Student: What is the target?

Tutor: It is a barstar (barnase inhibitor) domain-containing protein from Ruminococcus, possibly just one domain of it. The site spans helices and a strand edge, mixing acidic residues with nonpolar patches.

Student: The target sequence is: MSDYVEIIENDGSLDVMFYIDRDEIMAIGEELAAINANAYMNGYNWQALLDCYITKFAPGLAFAFEADSEADMFAAYFEKSEEGARNAMTLVNIIKSLIEDKQKLFRFVSEYGDEVDWD

The binder, a nanobody, starts as: QVQLQESGGGTVQPGGSLKLSCSAAPEFSFRRFVMGWFRQAPGQEREFVAGIDNNGGDEYYADSVKGRFTISRDNAMNAVYLQMNSVKAEDTAVYYCAAVSRFKRGGKRRRKNYWGQGTQVTVSS

A model of the two together, with the target as the first chain:
């Protein structure tokens, strides 16, 4: 079970919470900095990376949520519905796929990092 | 509040063509948004049809419409279009315009999404 990403049900939304301050996530962030100098991988950088990835590979999902980020966290808000729950799980699975397959993540940043709006 | 307005819906024969338009008030500038089209047939979930990045570069299509539909934008006219060619009965649906902003203000990143009211497209033989 990952301790860095979860879905929380709130009064108005289903929230995907991605915790940047977890040791595993911080270690990956340090490796990404060696690939792209703009990737210092706080929550703002993770949101920027995910925005690029989702638009390219899951464009329908890009329209399914609103989001905020902080220095240590990225939060995405989905509607409380069957469709919203499926979309929230899709985002969780995208995040997990990038964290669990570092070679996939590193290739993406190497190839598309200059298209990411890092700051 | 952003209000997206679709137009151009109607009845079209199988194999025919139809062009949908999406517009908004001048204060809402489409050049800053990722824009898209979705559709929903009765009893179905709303599904993605096409999207276009906010710099006018990359276009994205659902597999079911690839090669038949074309999304485009005209930032000077503040409009987004969906050209529907070679239409099929399965294209019958209400079509929705959608927008996603990516604002960077006060050191924060925010995403907000916006939806139009929809326009009916009916493919009838």
């Amino acid at each position: 079970m990952s301790d860095y990403v979860e879905i929380i049900e709130n009064d108005g939304s289903l929230d995907v919470m991605f915790y940047i301050d977890r040791d595993e996530i911080m270690a990956i962030g340090e490796e990404l900095a060696a690939i792209n100098a703009n990737a210092y991988m706080n929550g703002y950088n993770w949101q920027a990376l995910l925005d690029c990835y989702i638009t390219k590979f899951a464009p329908g999902l890009a329209f399914a949520f609103e989001a905020d980020s902080e220095a240590d966290m990225f939060a995405a808000y989905f509607e409380k519905s069957e469709e919203g729950a499926r979309n929230a799980m899709t985002l969780v699975n995208i995040i997990k796929s990038l964290i669990e397959d570092k070679q996939k993540l590193f290739r993406f940043v190497s190839e598309y990092g200059d298209e990411v709006d890092w700051d | 509040q952003v209000q997206l307005q679709e137009s151009g819906g109607g009845t079209v024969q199988p194999g025919g063509s139809l062009k949908l338009s999406c517009s908004a008030a001048p204060e809402f500038s489409f050049r800053r948004f990722v824009m898209g089209w979705f559709r929903q047939a009765p009893g179905q979930e709303r599904e993605f049809v096409a999207g276009i990045d906010n710099n006018g570069g990359d276009e994205y299509y659902a597999d079911s419409v690839k090669g038949r539909f074309t999304i485009s934008r005209d930032n000077a006219m503040n409009a987004v279009y969906l050209q529907m060619n070679s239409v099929k009965a399965e294209d019958t649906a209400v079509y929705y315009c959608a927008a996603v902003s990516r604002f960077k203000r006060g050191g924060k990143r925010r995403r907000k999404n916006y939806w139009g009211q929809g326009t009916q497209v009916t493919v009838s033989s």

How should I read the comparisons?

Tutor: Each variant is compared with the template, the best design so far, and numbering is sequential along each chain. All structures and binding effects are computed, and would need experiments to confirm them.

Student: In the binder's CDR3, R111 forms a salt bridge with target D51, hydrogen-bonds to the backbone of A62 and F65, and pairs backbones with A67. What does R111L do?

Tutor: It is predicted to be harmful. Leucine keeps the backbone pairing and lies against D51 and F65 through A67, but apparently cannot make up for the lost polar bonds.

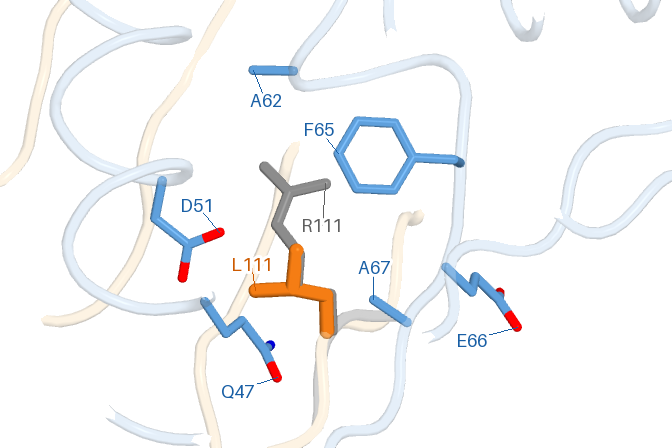
R111L near target D51, F65 and A67, with the old side chain gray, the new one orange and target residues blue. Only one of the repeated predictions is pictured each time, with dashes for its possible hydrogen bonds; the description keeps to bonds found in a majority of the models.

Student: And A99W+R111Y? Binder A99, also in CDR3, only grazes target F63.

Tutor: That comes out far behind in the prediction, with no reliable binding pose. The larger rings may not fit, though neither mutation can be singled out.

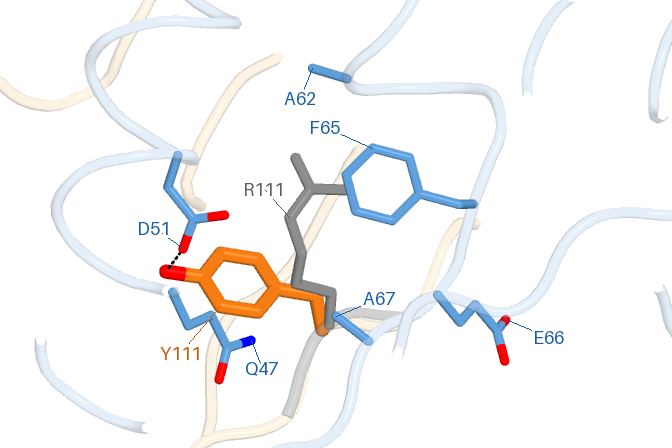
R111Y with target D51, A62, F65 and A67.

Student: CDR3's N113 hydrogen-bonds to the backbone of target F63, and contacts E66 through packing and a backbone hydrogen bond. What about N113V?

Tutor: The variant comes out ahead in the prediction and becomes the template. Valine keeps the E66 contacts and now rests against F63. A compact nonpolar group probably suits that aromatic neighbor better than an amide.

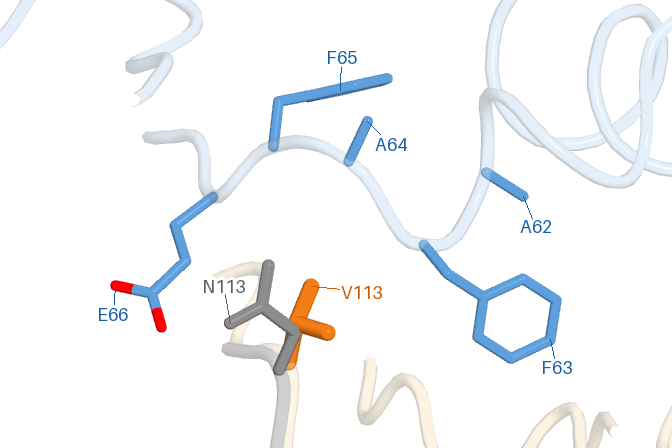
N113V beside target F63 and E66.

Student: Next is R109K+R111Y. In CDR3, R109 touches target Q47, forms a salt bridge with D117 and hydrogen-bonds to the backbone of D117 and W118.

Tutor: The pair is predicted to be very harmful, and no dependable pose emerges. Lysine keeps the charge with fewer hydrogen-bond donors, but tyrosine could equally be responsible.

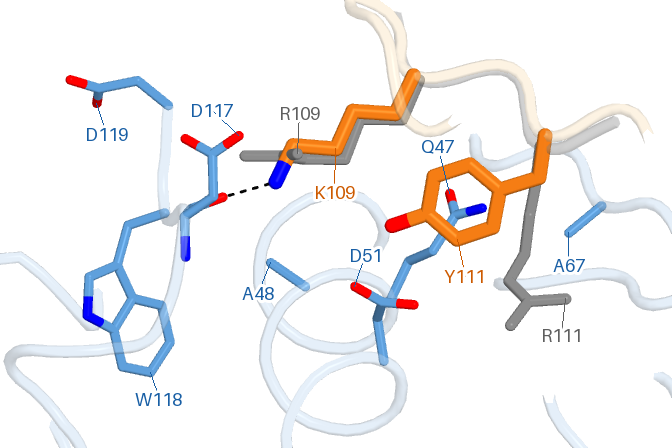
R109K+R111Y with target Q47, D51, A67 and D117.

Student: Binder K112, in the same loop, lies against target E66. How does K112R fare?

Tutor: It is predicted to be helpful and joins the template. Arginine retains E66, adding a salt bridge with D68 and a hydrogen bond to the A67 backbone. Its broad charged tip likely suits this acidic strand, even though binder K104 loses its bridge to target D117.

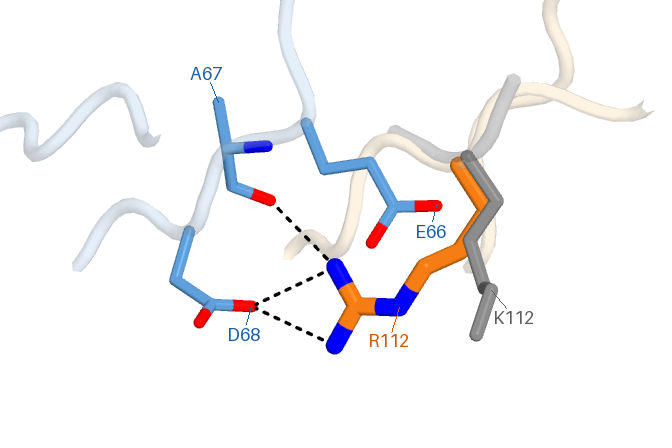
K112R alongside target E66, A67 and D68.

Student: A98, at the base of CDR3, sits against target F63. What happens with A98E?

Tutor: The prediction puts it far behind. Glutamate still touches F63, and burying a charge against that nonpolar ring is probably costly.

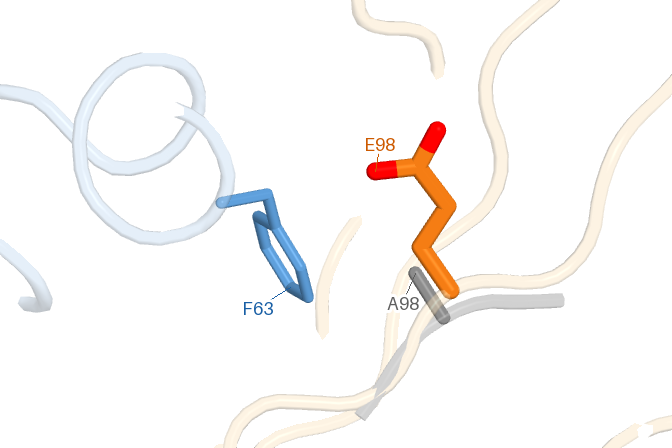
A98E next to target F63.

Student: What about V113H, replacing the valine that contacts target F63 and E66?

Tutor: It is predicted to be strongly harmful. Histidine keeps E66, reaches F65 and hydrogen-bonds to the F63 backbone, but stops packing against F63. That nonpolar fit seems worth more than the new bond.

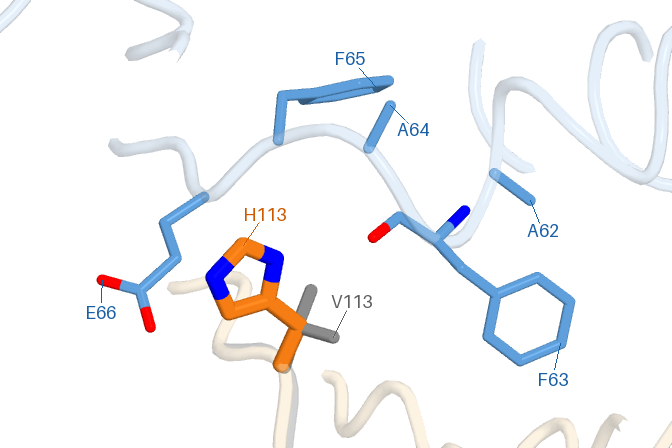
V113H with target F63, F65 and E66.

Student: In CDR2, D53 sits near the target's similarly charged E115. What if D53Y is combined with R111G, removing the side chain that reaches target D51?

Tutor: Together they come out far behind in the prediction. Tyrosine meets target T55, while glycine keeps only the backbone pairing with A67. Glycine may loosen the loop, but its effect cannot be separated from tyrosine's.

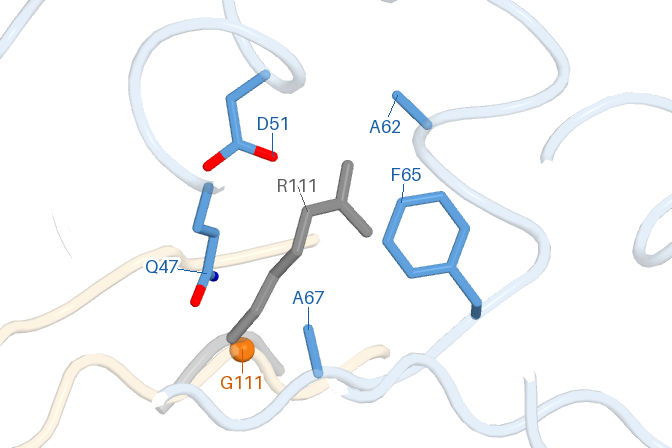
R111G with target D51, A62, F65 and A67.

Student: V34 in CDR1 also leans on target F63. Does V34A matter?

Tutor: Yes, it is predicted to be harmful. Alanine hardly reaches the ring, presumably leaving a gap in the nonpolar packing.

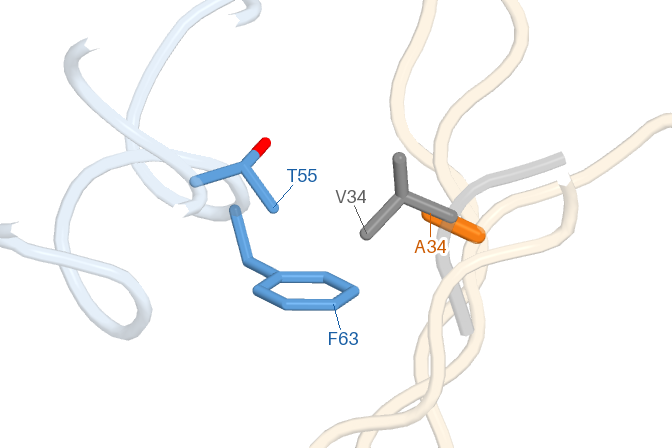
V34A near target T55 and F63.

Student: Back at the arginine bridging to target D51, what does R111M give?

Tutor: It comes out behind in the prediction. Methionine contacts F65 and A67 and preserves the backbone pairing, but loses the side-chain polar bonds. As with leucine, nonpolar bulk seems a poor replacement.

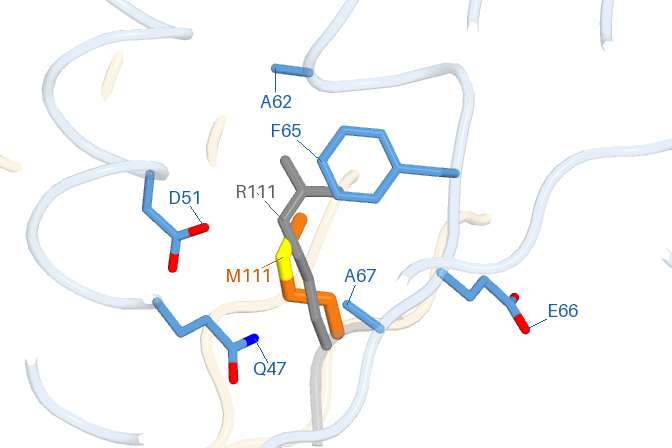
R111M with target D51, F65 and A67.

Student: And R111L+V113A, changing both that arginine and the valine against target F63?

Tutor: This is predicted to be very harmful, leaving no trustworthy pose. R111L was already unfavorable in the starting design, and trimming the valine may compound that, though V113A has no separate comparison.

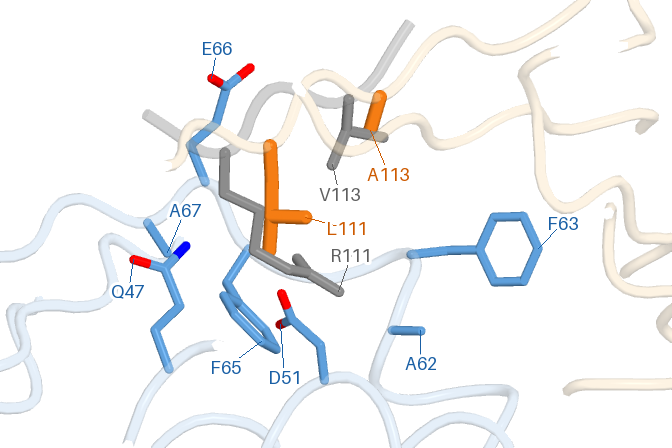
R111L+V113A with target D51, F63, E66 and A67.

Student: How about R111S, at the same position facing target D51, A62 and F65?

Tutor: It is predicted to be harmless, about level with the template, which stays. Serine keeps the backbone pairing and adds its own hydrogen bond to the A67 backbone. That may compensate, so the D51 salt bridge appears dispensable.

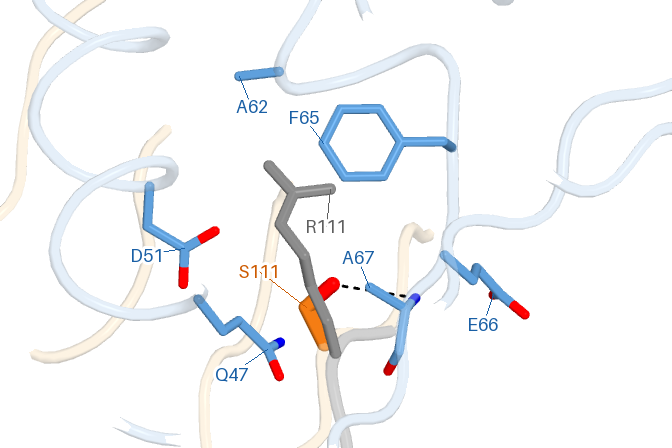
R111S with target D51, F65 and A67.

Student: In CDR2, N55 hydrogen-bonds to the backbone of target E115, and Y60 covers T55, K56 and P59. What comes of N55Y+Y60R?

Tutor: The prediction shows little change, so neither is kept. The new tyrosine contacts target D51, C52, T55 and E115. Arginine retains K56 and P59 and hydrogen-bonds to the K56 backbone. Gains and losses may cancel.

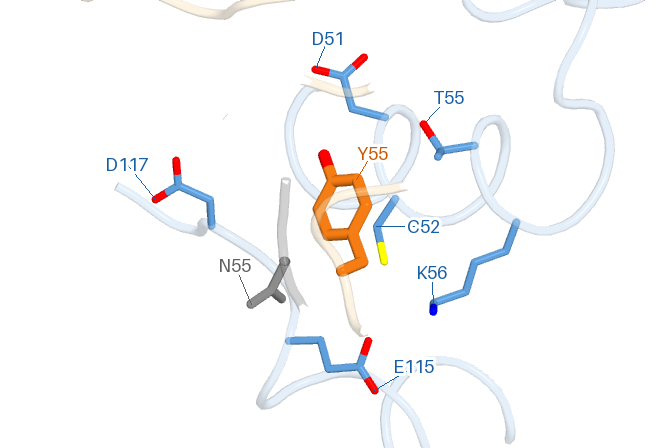
N55Y among target D51, C52, T55 and E115.

Student: What does V113R do to the valine's spot by target F63 and E66?

Tutor: It is predicted to be harmful. Arginine hydrogen-bonds to the backbone of F63 and A64 and lies along A64 through E66. However, both it and binder W115 stop packing against F63, which likely explains the setback.

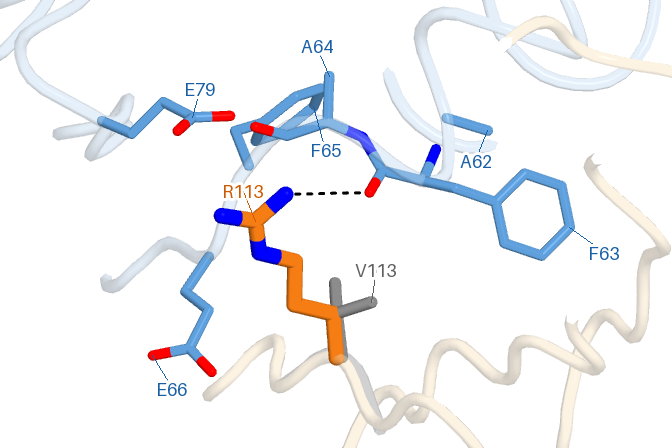
V113R with target F63, A64, F65 and E66.

Student: And R111E, reversing the charge that pairs with target D51?

Tutor: It comes out far behind in the prediction, without a credible pose. Repulsion from this acidic surface is a plausible cause.

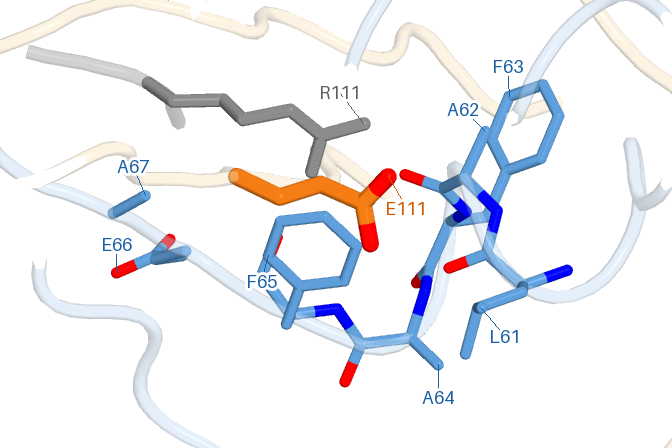
R111E laid onto the template's pose, near target A62, F65 and A67.

Student: What about V113I, again at the valine touching target F63 and E66?

Tutor: The prediction places it behind. Isoleucine keeps those contacts and adds A64 and F65, so its own contacts don't explain the result. The extra bulk might shift the loop, as binder R109 loses touch with target Y44 and D119.

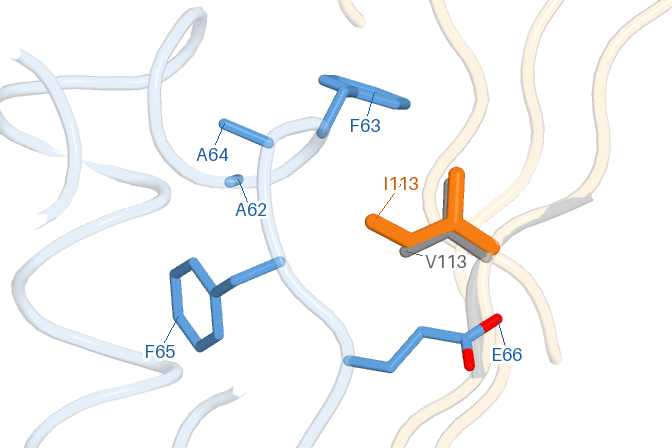
V113I with target F63, A64, F65 and E66.

Student: Consider V34L+G56N. Binder V34 touches target F63, while G56 in CDR2 has no consistent partner.

Tutor: The pair is predicted to be helpful and becomes the template. Leucine spans target F63 and T55, asparagine just brushes E115, and binder R32 gains a salt bridge with target D117. Fuller packing would fit the V34A result, but neither mutation can be credited alone.

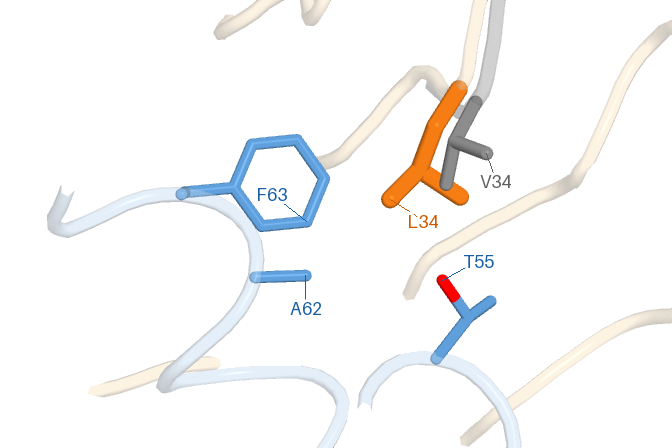
V34L near target T55 and F63.

Student: K108 in CDR3 rests on target Y44. How does K108R compare?

Tutor: It is predicted to be harmless, with no real gain, and is not kept. Arginine only skims Y44, and seems to offer nothing over lysine here.

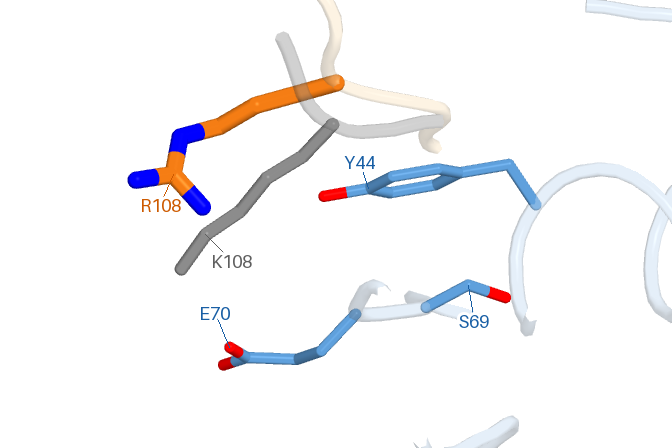
K108R near target Y44, S69 and E70.

Student: Which design is best overall?

Tutor: The one carrying V34L+G56N+K112R+N113V. It comes out far ahead of the start in the prediction, with a confidently modelled interface.

Its sequence is: QVQLQESGGGTVQPGGSLKLSCSAAPEFSFRRFLMGWFRQAPGQEREFVAGIDNNNGDEYYADSVKGRFTISRDNAMNAVYLQMNSVKAEDTAVYYCAAVSRFKRGGKRRRRVYWGQGTQVTVSS

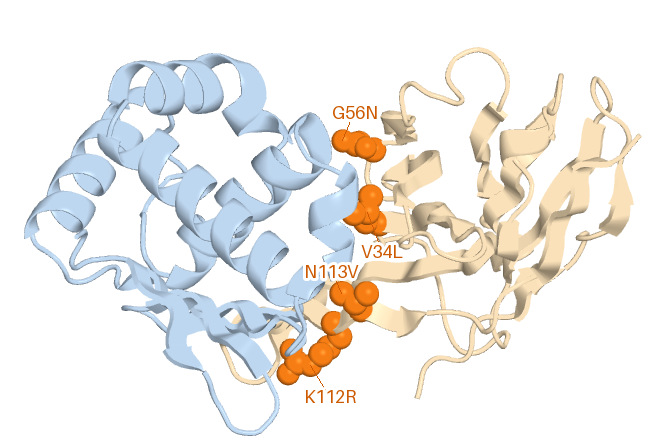
The final complex, with the target pale blue, the binder pale orange and side chains that differ from the start as orange spheres.

Student: So what does this target want from a binder?

Tutor: The predictions favor close nonpolar packing around target F63, supplied by binder L34, F38, A98, V100, V113 and W115. Size matters: valine does best of the residues compared at 113, and leucine at 34 is favored in combination with G56N.

Around that patch, they favor positive charges and hydrogen-bond donors. Binder R112 serves target D68, while R32 and R109 meet D117. Position 111 pairs backbones with target A67 and does well with arginine or serine, whose side chains can also bond to the target's backbone.

They disfavor glutamate at binder positions 98 and 111, nonpolar replacements at 111, shrinking 34 to alanine, and anything tried at 113 that is larger or more polar than valine.